Designing a minibinder against a rubrerythrin diiron-binding domain protein

The target is a bacterial rubrerythrin diiron-binding domain-containing protein, or possibly one domain of it. Its binding site is largely helical and mixes hydrophobic side chains with arginines, histidines and glutamines.

Target sequence: MPYGQAKEILNYASEFHKKAGEFYQRVADKEQSARVKLLLDYMVRHEKHLERTLNEYDKNVSSKALDAWYQYAKENQTFAALDSIKYSDNMSVNDIMKIGTTIDNCLITSYKGIVETAATPEIREIFENLLAMEEQQKHVKARAALGINDM

The 72-residue binder meets this site with two helices and the loop between them.

Starting binder sequence: MISKEELERLFRARERAVEEFKEDTARKIEKLKRMGFGDEELEEMYEEDLEFFEELLNEILREIVEKIRERQ

Predicted complex (target, then binder):
Amino acid sequence: MPYGQAKEILNYASEFHKKAGEFYQRVADKEQSARVKLLLDYMVRHEKHLERTLNEYDKNVSSKALDAWYQYAKENQTFAALDSIKYSDNMSVNDIMKIGTTIDNCLITSYKGIVETAATPEIREIFENLLAMEEQQKHVKARAALGINDM
Amino acid sequence: MISKEELERLFRARERAVEEFKEDTARKIEKLKRMGFGDEELEEMYEEDLEFFEELLNEILREIVEKIRERQ
């Protein structure tokens, strides 16, 4: 397995959120209902906040990350999953939420793998924190969408 | 047919849902702050999450009211 620095993973995650926001914007630019546009506009803003949050976190933990050399599978550092997602006019709220789950799970799966193999408590803590943030934000989005469908 | 009493129950349910979202999200944001994520960015995200949640509930309530009016 190739070796990578923890900061490379954080930079990838930040760029992943940037690209996810761009993806949601492209979907919002298609012909969509008012409710779906409201959801997509929220998704765009939320991804921008997550990108910025990771950029600030990366700066705050950079010195610890440099000491945390780490073996991890690099195939998870592509944007292929994001690039492969199909979208169209007139998508439903459920369609958007399924896509959102797929997108969110990309980073969650990566973080879980890193936590499971963490060589030091410092690495484990960093990625446990990132995992907690991503899972928490996934649940916030799901809670909002559940309200749309339940009514 | 939705009565005045049913509308008042929906409004109260909306108020309760917003309050519960605020409490839950505020607690979660405080945990993230303790983990070292930036305070200002987290606060902005919280405010936008809440604004979206409230706007969503308002849209749902408007649809319910319009369905009542269409049954006349």

All structures and binding outcomes here are computational estimates, and none has been measured. Each mutant is made from the best design so far and compared with it, and every substitution is in the binder.

1. Problem: Binder Leu32, in helix 1, rests against target Met133 and Gln136. What does p.Leu32Asn do to affinity? Solution: It leaves predicted affinity about the same, so leucine stays. Asparagine hydrogen-bonds to target Gln136, perhaps offsetting the lost packing, while binder Glu41 loses its salt bridge to target Arg52.

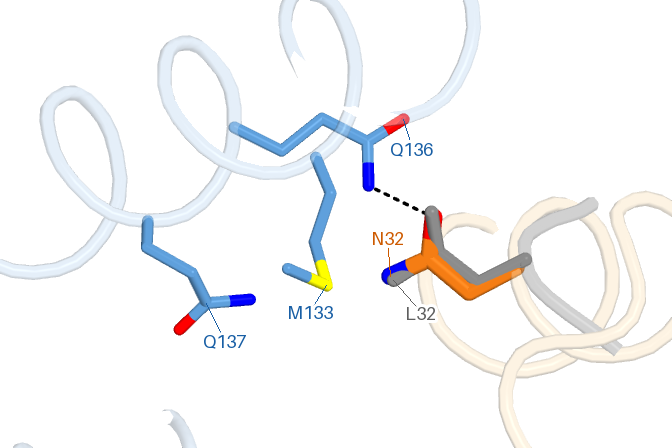
Close-up of p.Leu32Asn, with the old side chain gray, the new one orange, and target Met133, Gln136 and Gln137 blue. These views use one predicted model apiece and draw its polar contacts as dashes; the text counts only contacts that most of the models share.

2. Problem: Binder Glu48, in helix 2, forms a salt bridge with target Arg45 and both touches and hydrogen-bonds to target His49. Is binding worse or better with p.Glu48Asp? Solution: Better, by prediction, and the substitution is carried forward. Aspartate makes the same contacts, so these do not explain the gain. Its shorter chain may simply give up less freedom on binding.

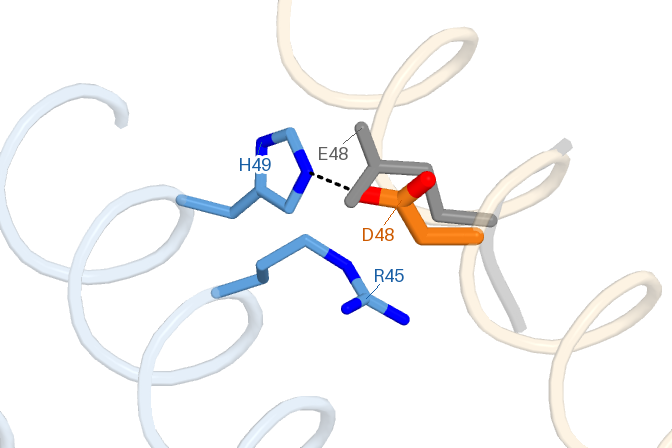
p.Glu48Asp beside target Arg45 and His49.

3. Problem: Binder Gly36, in the loop, hydrogen-bonds through its backbone to target Asn60. What is the call on p.Gly36Glu: keep, cut or indifferent? Solution: Indifferent; modelled binding is flat, and glycine stays. The backbone bond survives, as it needs no particular side chain. Helix 1 gains contacts with target His139 while helix 2 loses some packing, possibly an even trade.

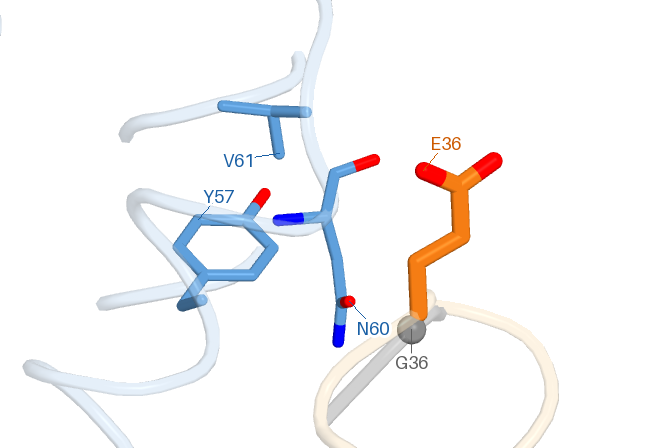
p.Gly36Glu near target Tyr57, Asn60 and Val61.

4. Problem: Binder Leu32 now leans on target Met133 alone. In which direction does p.Leu32Gln push binding? Solution: Downward in the prediction, so the mutant is dropped. Glutamine still touches target Met133 and adds a hydrogen bond to target Gln136. Since asparagine makes a similar bond without penalty, the contacts leave this decline unexplained.

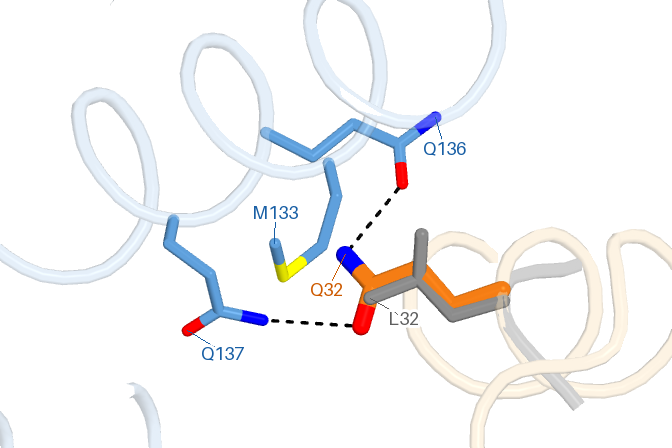
p.Leu32Gln with target Met133, Gln136 and Gln137.

5. Problem: Binder Met35, at the end of helix 1, lies against target Asn129 and Ala132. How does p.Met35Leu affect affinity? Solution: Computed affinity hardly moves, and methionine remains. Leucine reaches only target Asn129, and binder Phe21 parts from target Val140, suggesting that neither lost contact is decisive.

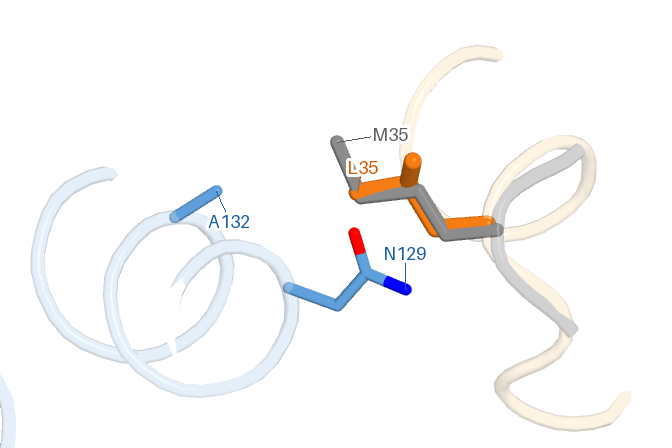
p.Met35Leu beside target Asn129 and Ala132.

6. Problem: Binder Glu41, in helix 2, sits against target His49, Arg52 and Thr53, hydrogen-bonding to the histidine and pairing with the arginine's charge. Is binding worse or better with p.Glu41Tyr? Solution: It is predicted to be far worse, so glutamate stays. Tyrosine touches target Arg52 and Glu56 but makes neither polar bond, and binder Asp24 loses its salt bridge to target Arg143. A bulky neutral ring probably cannot replace a carboxylate here.

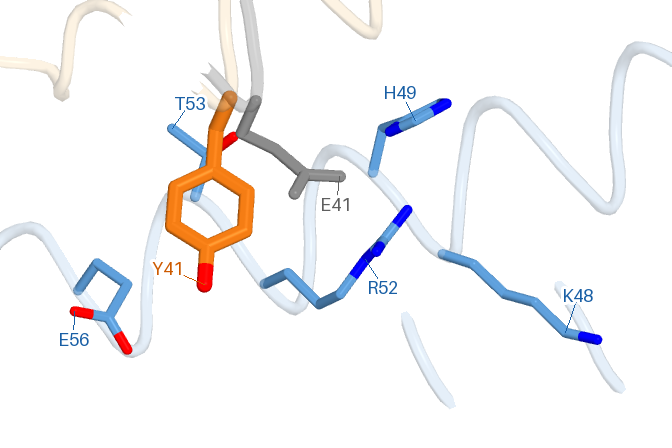
p.Glu41Tyr among target His49, Arg52, Thr53 and Glu56.

7. Problem: Binder Leu32 makes a hydrophobic contact with target Met133. Keep, cut or indifferent for p.Leu32Arg? Solution: Cut; expected binding worsens sharply. Arginine leaves target Met133 to touch and hydrogen-bond to target Gln136, and binder Phe21, Gly36 and Met45 each lose a contact. A long, charged chain may fit poorly beside the methionine and disturb the wider interface.

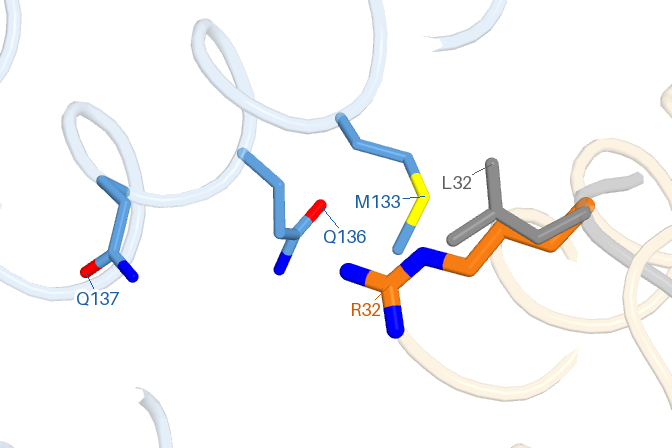
p.Leu32Arg with target Met133, Gln136 and Gln137.

8. Problem: Binder Asp48 has a salt bridge to target Arg45 and a hydrogen bond to target His49. Which way does p.Asp48Asn push binding? Solution: Nowhere much, according to the prediction, and aspartate is retained. Asparagine hydrogen-bonds to Arg45 and lies against Tyr42, Arg45 and His49 of the target. A short polar side chain therefore seems sufficient, even without a charge.

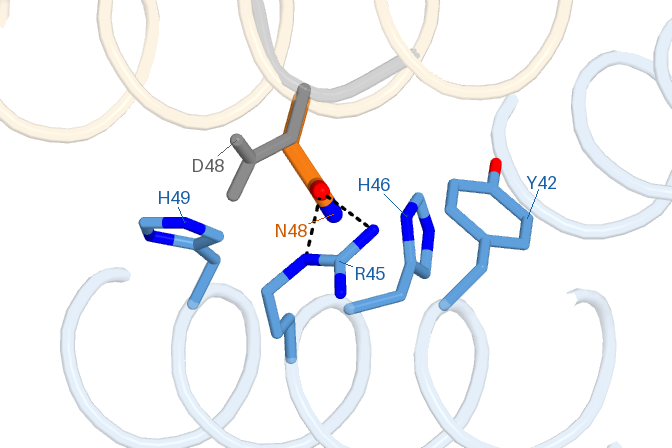
p.Asp48Asn near target Tyr42, Arg45, His46 and His49.

9. Problem: Binder Phe37, in the loop, nestles among target Thr53, Tyr57, Asn129, Leu130 and Met133. What does p.Phe37Gln do to affinity? Solution: It greatly reduces predicted affinity and is discarded. Glutamine only grazes target Glu125 and Asn129, and the binder shifts on the target. The ring likely anchors the loop in a largely hydrophobic pocket that suits an amide poorly.

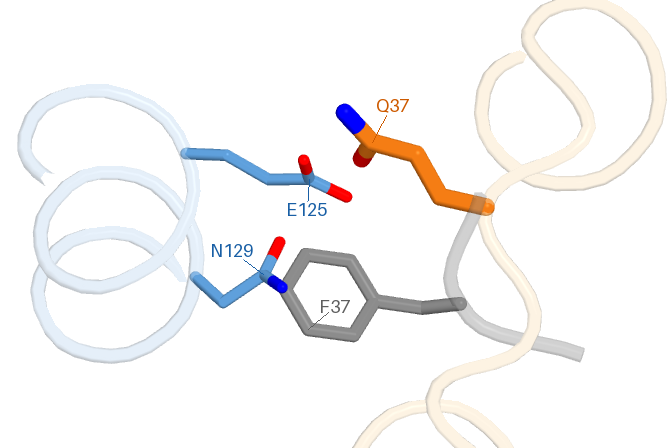
p.Phe37Gln near target Glu125 and Asn129, with the old binder laid onto the new pose.

10. Problem: Binder Leu56, in helix 2, contacts target Arg35, Leu38 and Ala145. Is binding worse or better with p.Leu56Phe? Solution: Modelled binding is better, and this mutant becomes the best design so far. Phenylalanine keeps those neighbours and also reaches target Val93, probably filling hydrophobic space that leucine leaves open.

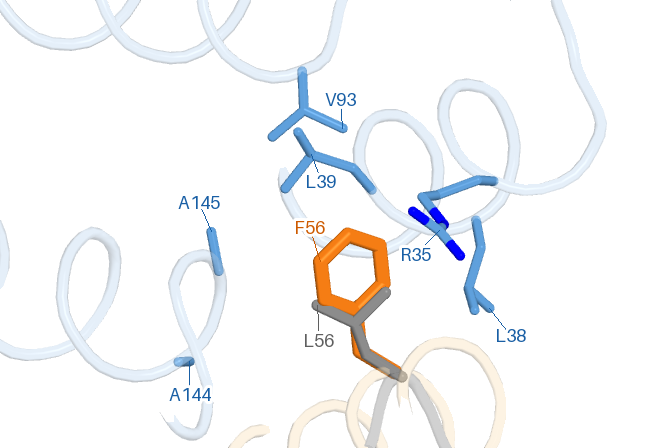
p.Leu56Phe among target Arg35, Leu38, Val93 and Ala145.

11. Problem: Binder Phe37 occupies its pocket, and binder Leu61, in helix 2, touches target Met151. What is the call on p.Phe37Leu with p.Leu61Val? Solution: Cut; computed binding is much worse. The new leucine misses target Thr53 and Leu130, valine scarcely reaches target Met151, and the loop's backbone bond to target Asn60 disappears. Both replacements are hydrophobic but smaller, so lost reach is a likely cause, though their effects cannot be separated.

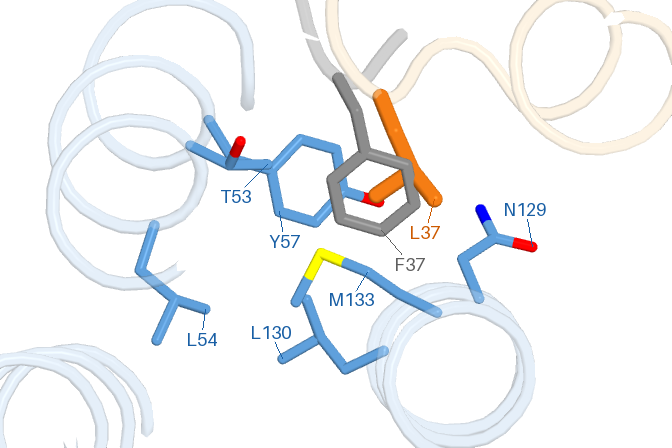
p.Phe37Leu among target Thr53, Tyr57, Asn129, Leu130 and Met133.

12. Problem: Binder Leu61 has target Met151 as its partner. In which direction does p.Leu61Lys push binding? Solution: Predicted binding goes down, and leucine stays. Lysine finds no lasting contact with the target, and some packing rearranges elsewhere. The methionine appears to favor a hydrophobic neighbour over a flexible, charged one.

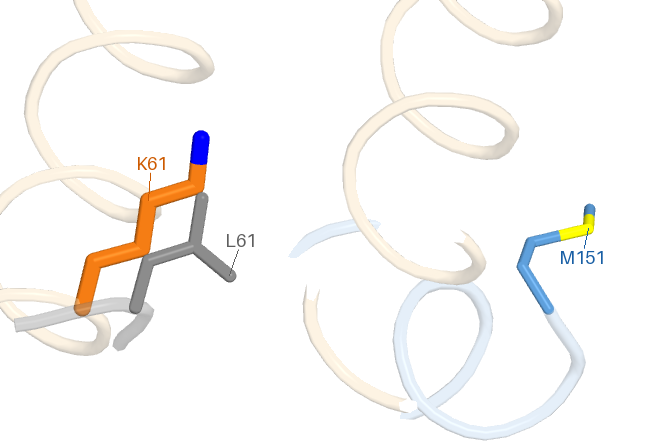
p.Leu61Lys near target Met151.

13. Problem: In helix 2, binder Leu42 just brushes target Thr53, while binder Phe56 presses on target Arg35, Leu38, Val93 and Ala145. What do p.Leu42Phe and p.Phe56Gln together do to affinity? Solution: They lower expected affinity steeply, and neither is kept. The new phenylalanine meets target Thr53, Met133 and Gln137, but glutamine only skims target Arg35, Ala144 and Ala145. Losing the ring at binder position 56 may outweigh the added packing, although neither substitution is tested alone.

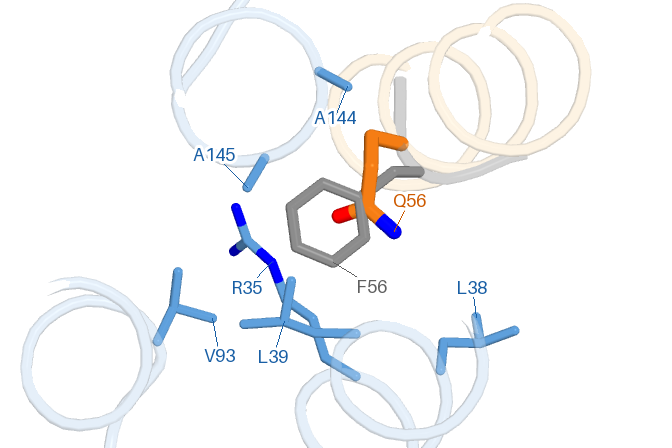
p.Phe56Gln with target Arg35, Leu38, Val93, Ala144 and Ala145.

14. Problem: Binder Leu32 still rests on target Met133. Is binding worse or better with p.Leu32Met? Solution: Neither; predicted binding is essentially unchanged, so leucine remains. Methionine preserves that contact and adds target Gln137, plausibly doing the same job as another uncharged, greasy side chain.

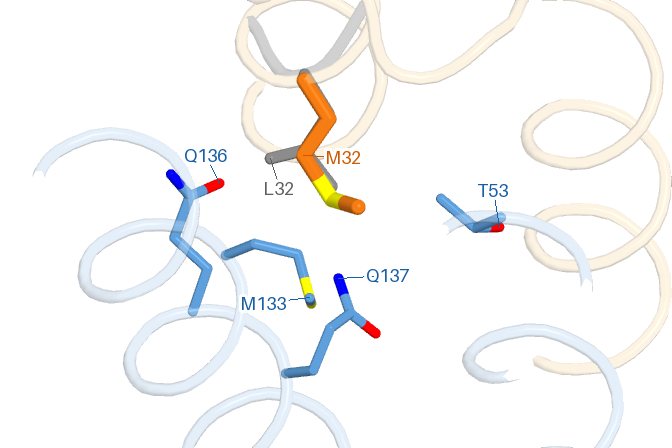
p.Leu32Met near target Thr53, Met133, Gln136 and Gln137.

15. Problem: Binder Glu55, in helix 2, lies against target Leu38. Keep, cut or indifferent for p.Glu55Arg? Solution: Indifferent; computed binding is level, and glutamate stays. Arginine touches the same leucine. The contact probably uses the carbon stem that both side chains possess, making the charge at the tip unimportant.

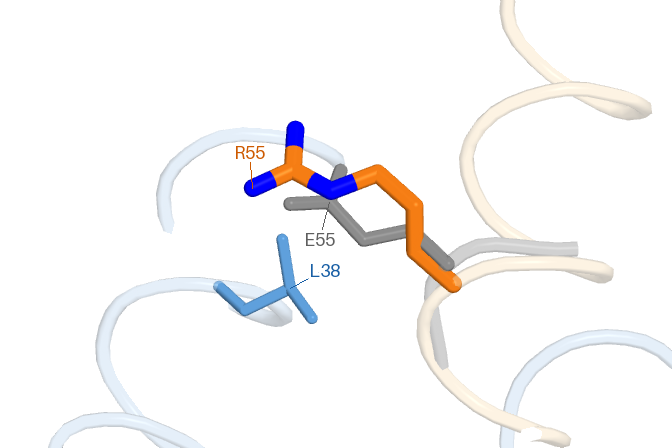
p.Glu55Arg beside target Leu38.

16. Problem: Binder Glu63, late in helix 2, forms a salt bridge with target Arg35. Which way does p.Glu63Lys push binding? Solution: Downward, as modelled, and the mutant is set aside. Lysine hardly touches the arginine, and the salt bridge is gone. Placing like charges near each other, where opposite ones had paired, is the likely cost.

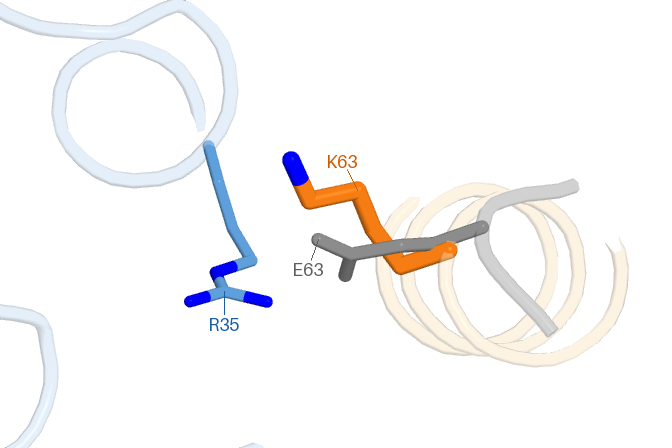
p.Glu63Lys near target Arg35.

17. Problem: Binder Ala13, in helix 1, only grazes target Ile148 and Met151. Binder Asp49, in helix 2, touches target Tyr42 and hydrogen-bonds to it and to target His46. What do p.Ala13Tyr and p.Asp49His do to affinity? Solution: They raise predicted affinity, and both are carried forward. Tyrosine settles against target Met151. The new histidine hydrogen-bonds to target Tyr42 and Gln137 and contacts target Tyr42, His46 and Val140. Both rings plausibly cover more surface, but neither can be credited alone.

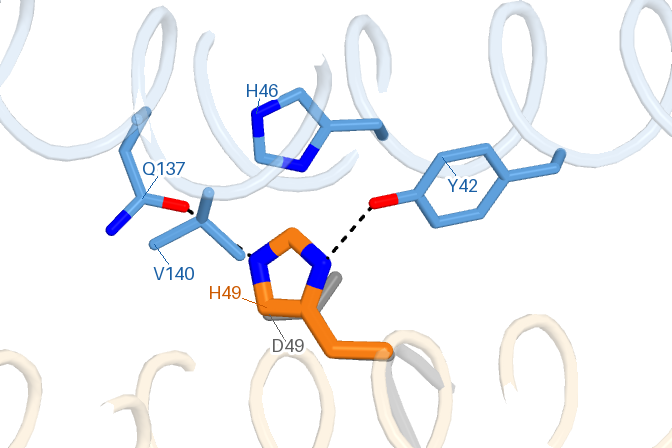
p.Asp49His among target Tyr42, His46, Gln137 and Val140.

18. Problem: Binder Phe21, in helix 1, covers target Val140, Arg143 and Ala144, and binder Leu61 meets target Met151. Is binding worse or better with p.Phe21Thr plus p.Leu61Ala? Solution: Far worse by prediction, so both are rejected. Threonine scarcely reaches target Arg143, and alanine has no stable partner. Shrinking two hydrophobic side chains probably strips away useful packing, though the share of each is unknown.

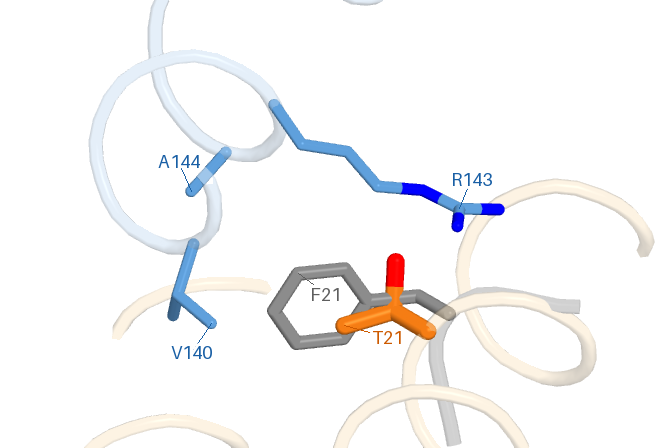
p.Phe21Thr with target Val140, Arg143 and Ala144.

19. Problem: Binder Lys28, in helix 1, lies along target Gln136 and Val140. What is the call on p.Lys28Glu? Solution: Indifferent; expected binding is flat, and lysine stays. Glutamate touches target Gln136, with a backbone hydrogen bond, and forms a salt bridge to target Arg143. Binder Asp24 loses its own bridge to that arginine, so one ion pair seems merely to replace another.

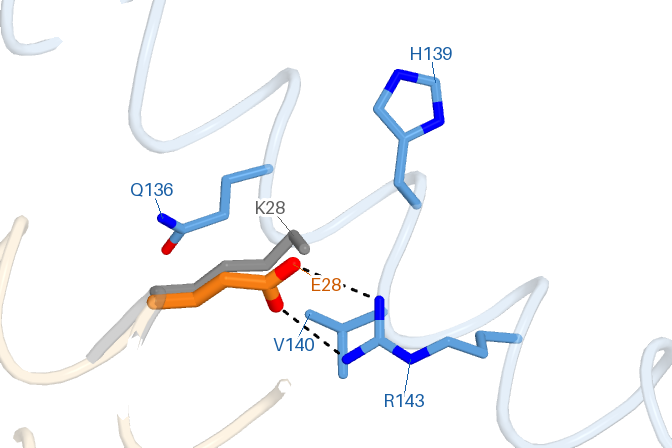
p.Lys28Glu near target Gln136, His139, Val140 and Arg143.

The best design overall is mutant 17, which carries p.Ala13Tyr, p.Glu48Asp, p.Asp49His and p.Leu56Phe. It is predicted to bind far better than the starting design, and its interface is modelled with confidence.

Final binder sequence: MISKEELERLFRYRERAVEEFKEDTARKIEKLKRMGFGDEELEEMYEDHLEFFEEFLNEILREIVEKIRERQ

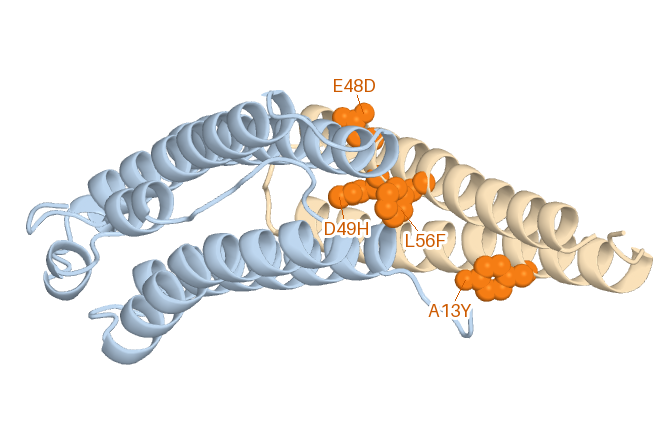
The final complex, with the target pale blue, the binder pale orange, and side chains that differ from the start as orange spheres.

The predictions favor large hydrophobic side chains spread along the interface. Binder Phe37 fills the pocket lined by target Tyr57, Leu130 and Met133, binder Phe56 reaches target Val93, and binder Leu61 covers target Met151. Binder Phe21, Tyr13 and His49 also look useful, though the evidence comes only from paired substitutions. Binder Met45 and Phe52 pack broadly but are untested.

Opposite the target's basic residues, the predictions favor glutamate at binder positions 41 and 63, and a short polar residue, aspartate or asparagine, at 48. Binder positions 28 and 55 tolerate charge reversal, 35 accepts leucine, 36 accepts glutamate, and 32 accepts leucine, methionine or asparagine. The models argue against shrinking the hydrophobic anchors or making them polar, and against giving the binder glutamine or arginine at 32, tyrosine at 41 or lysine at 63.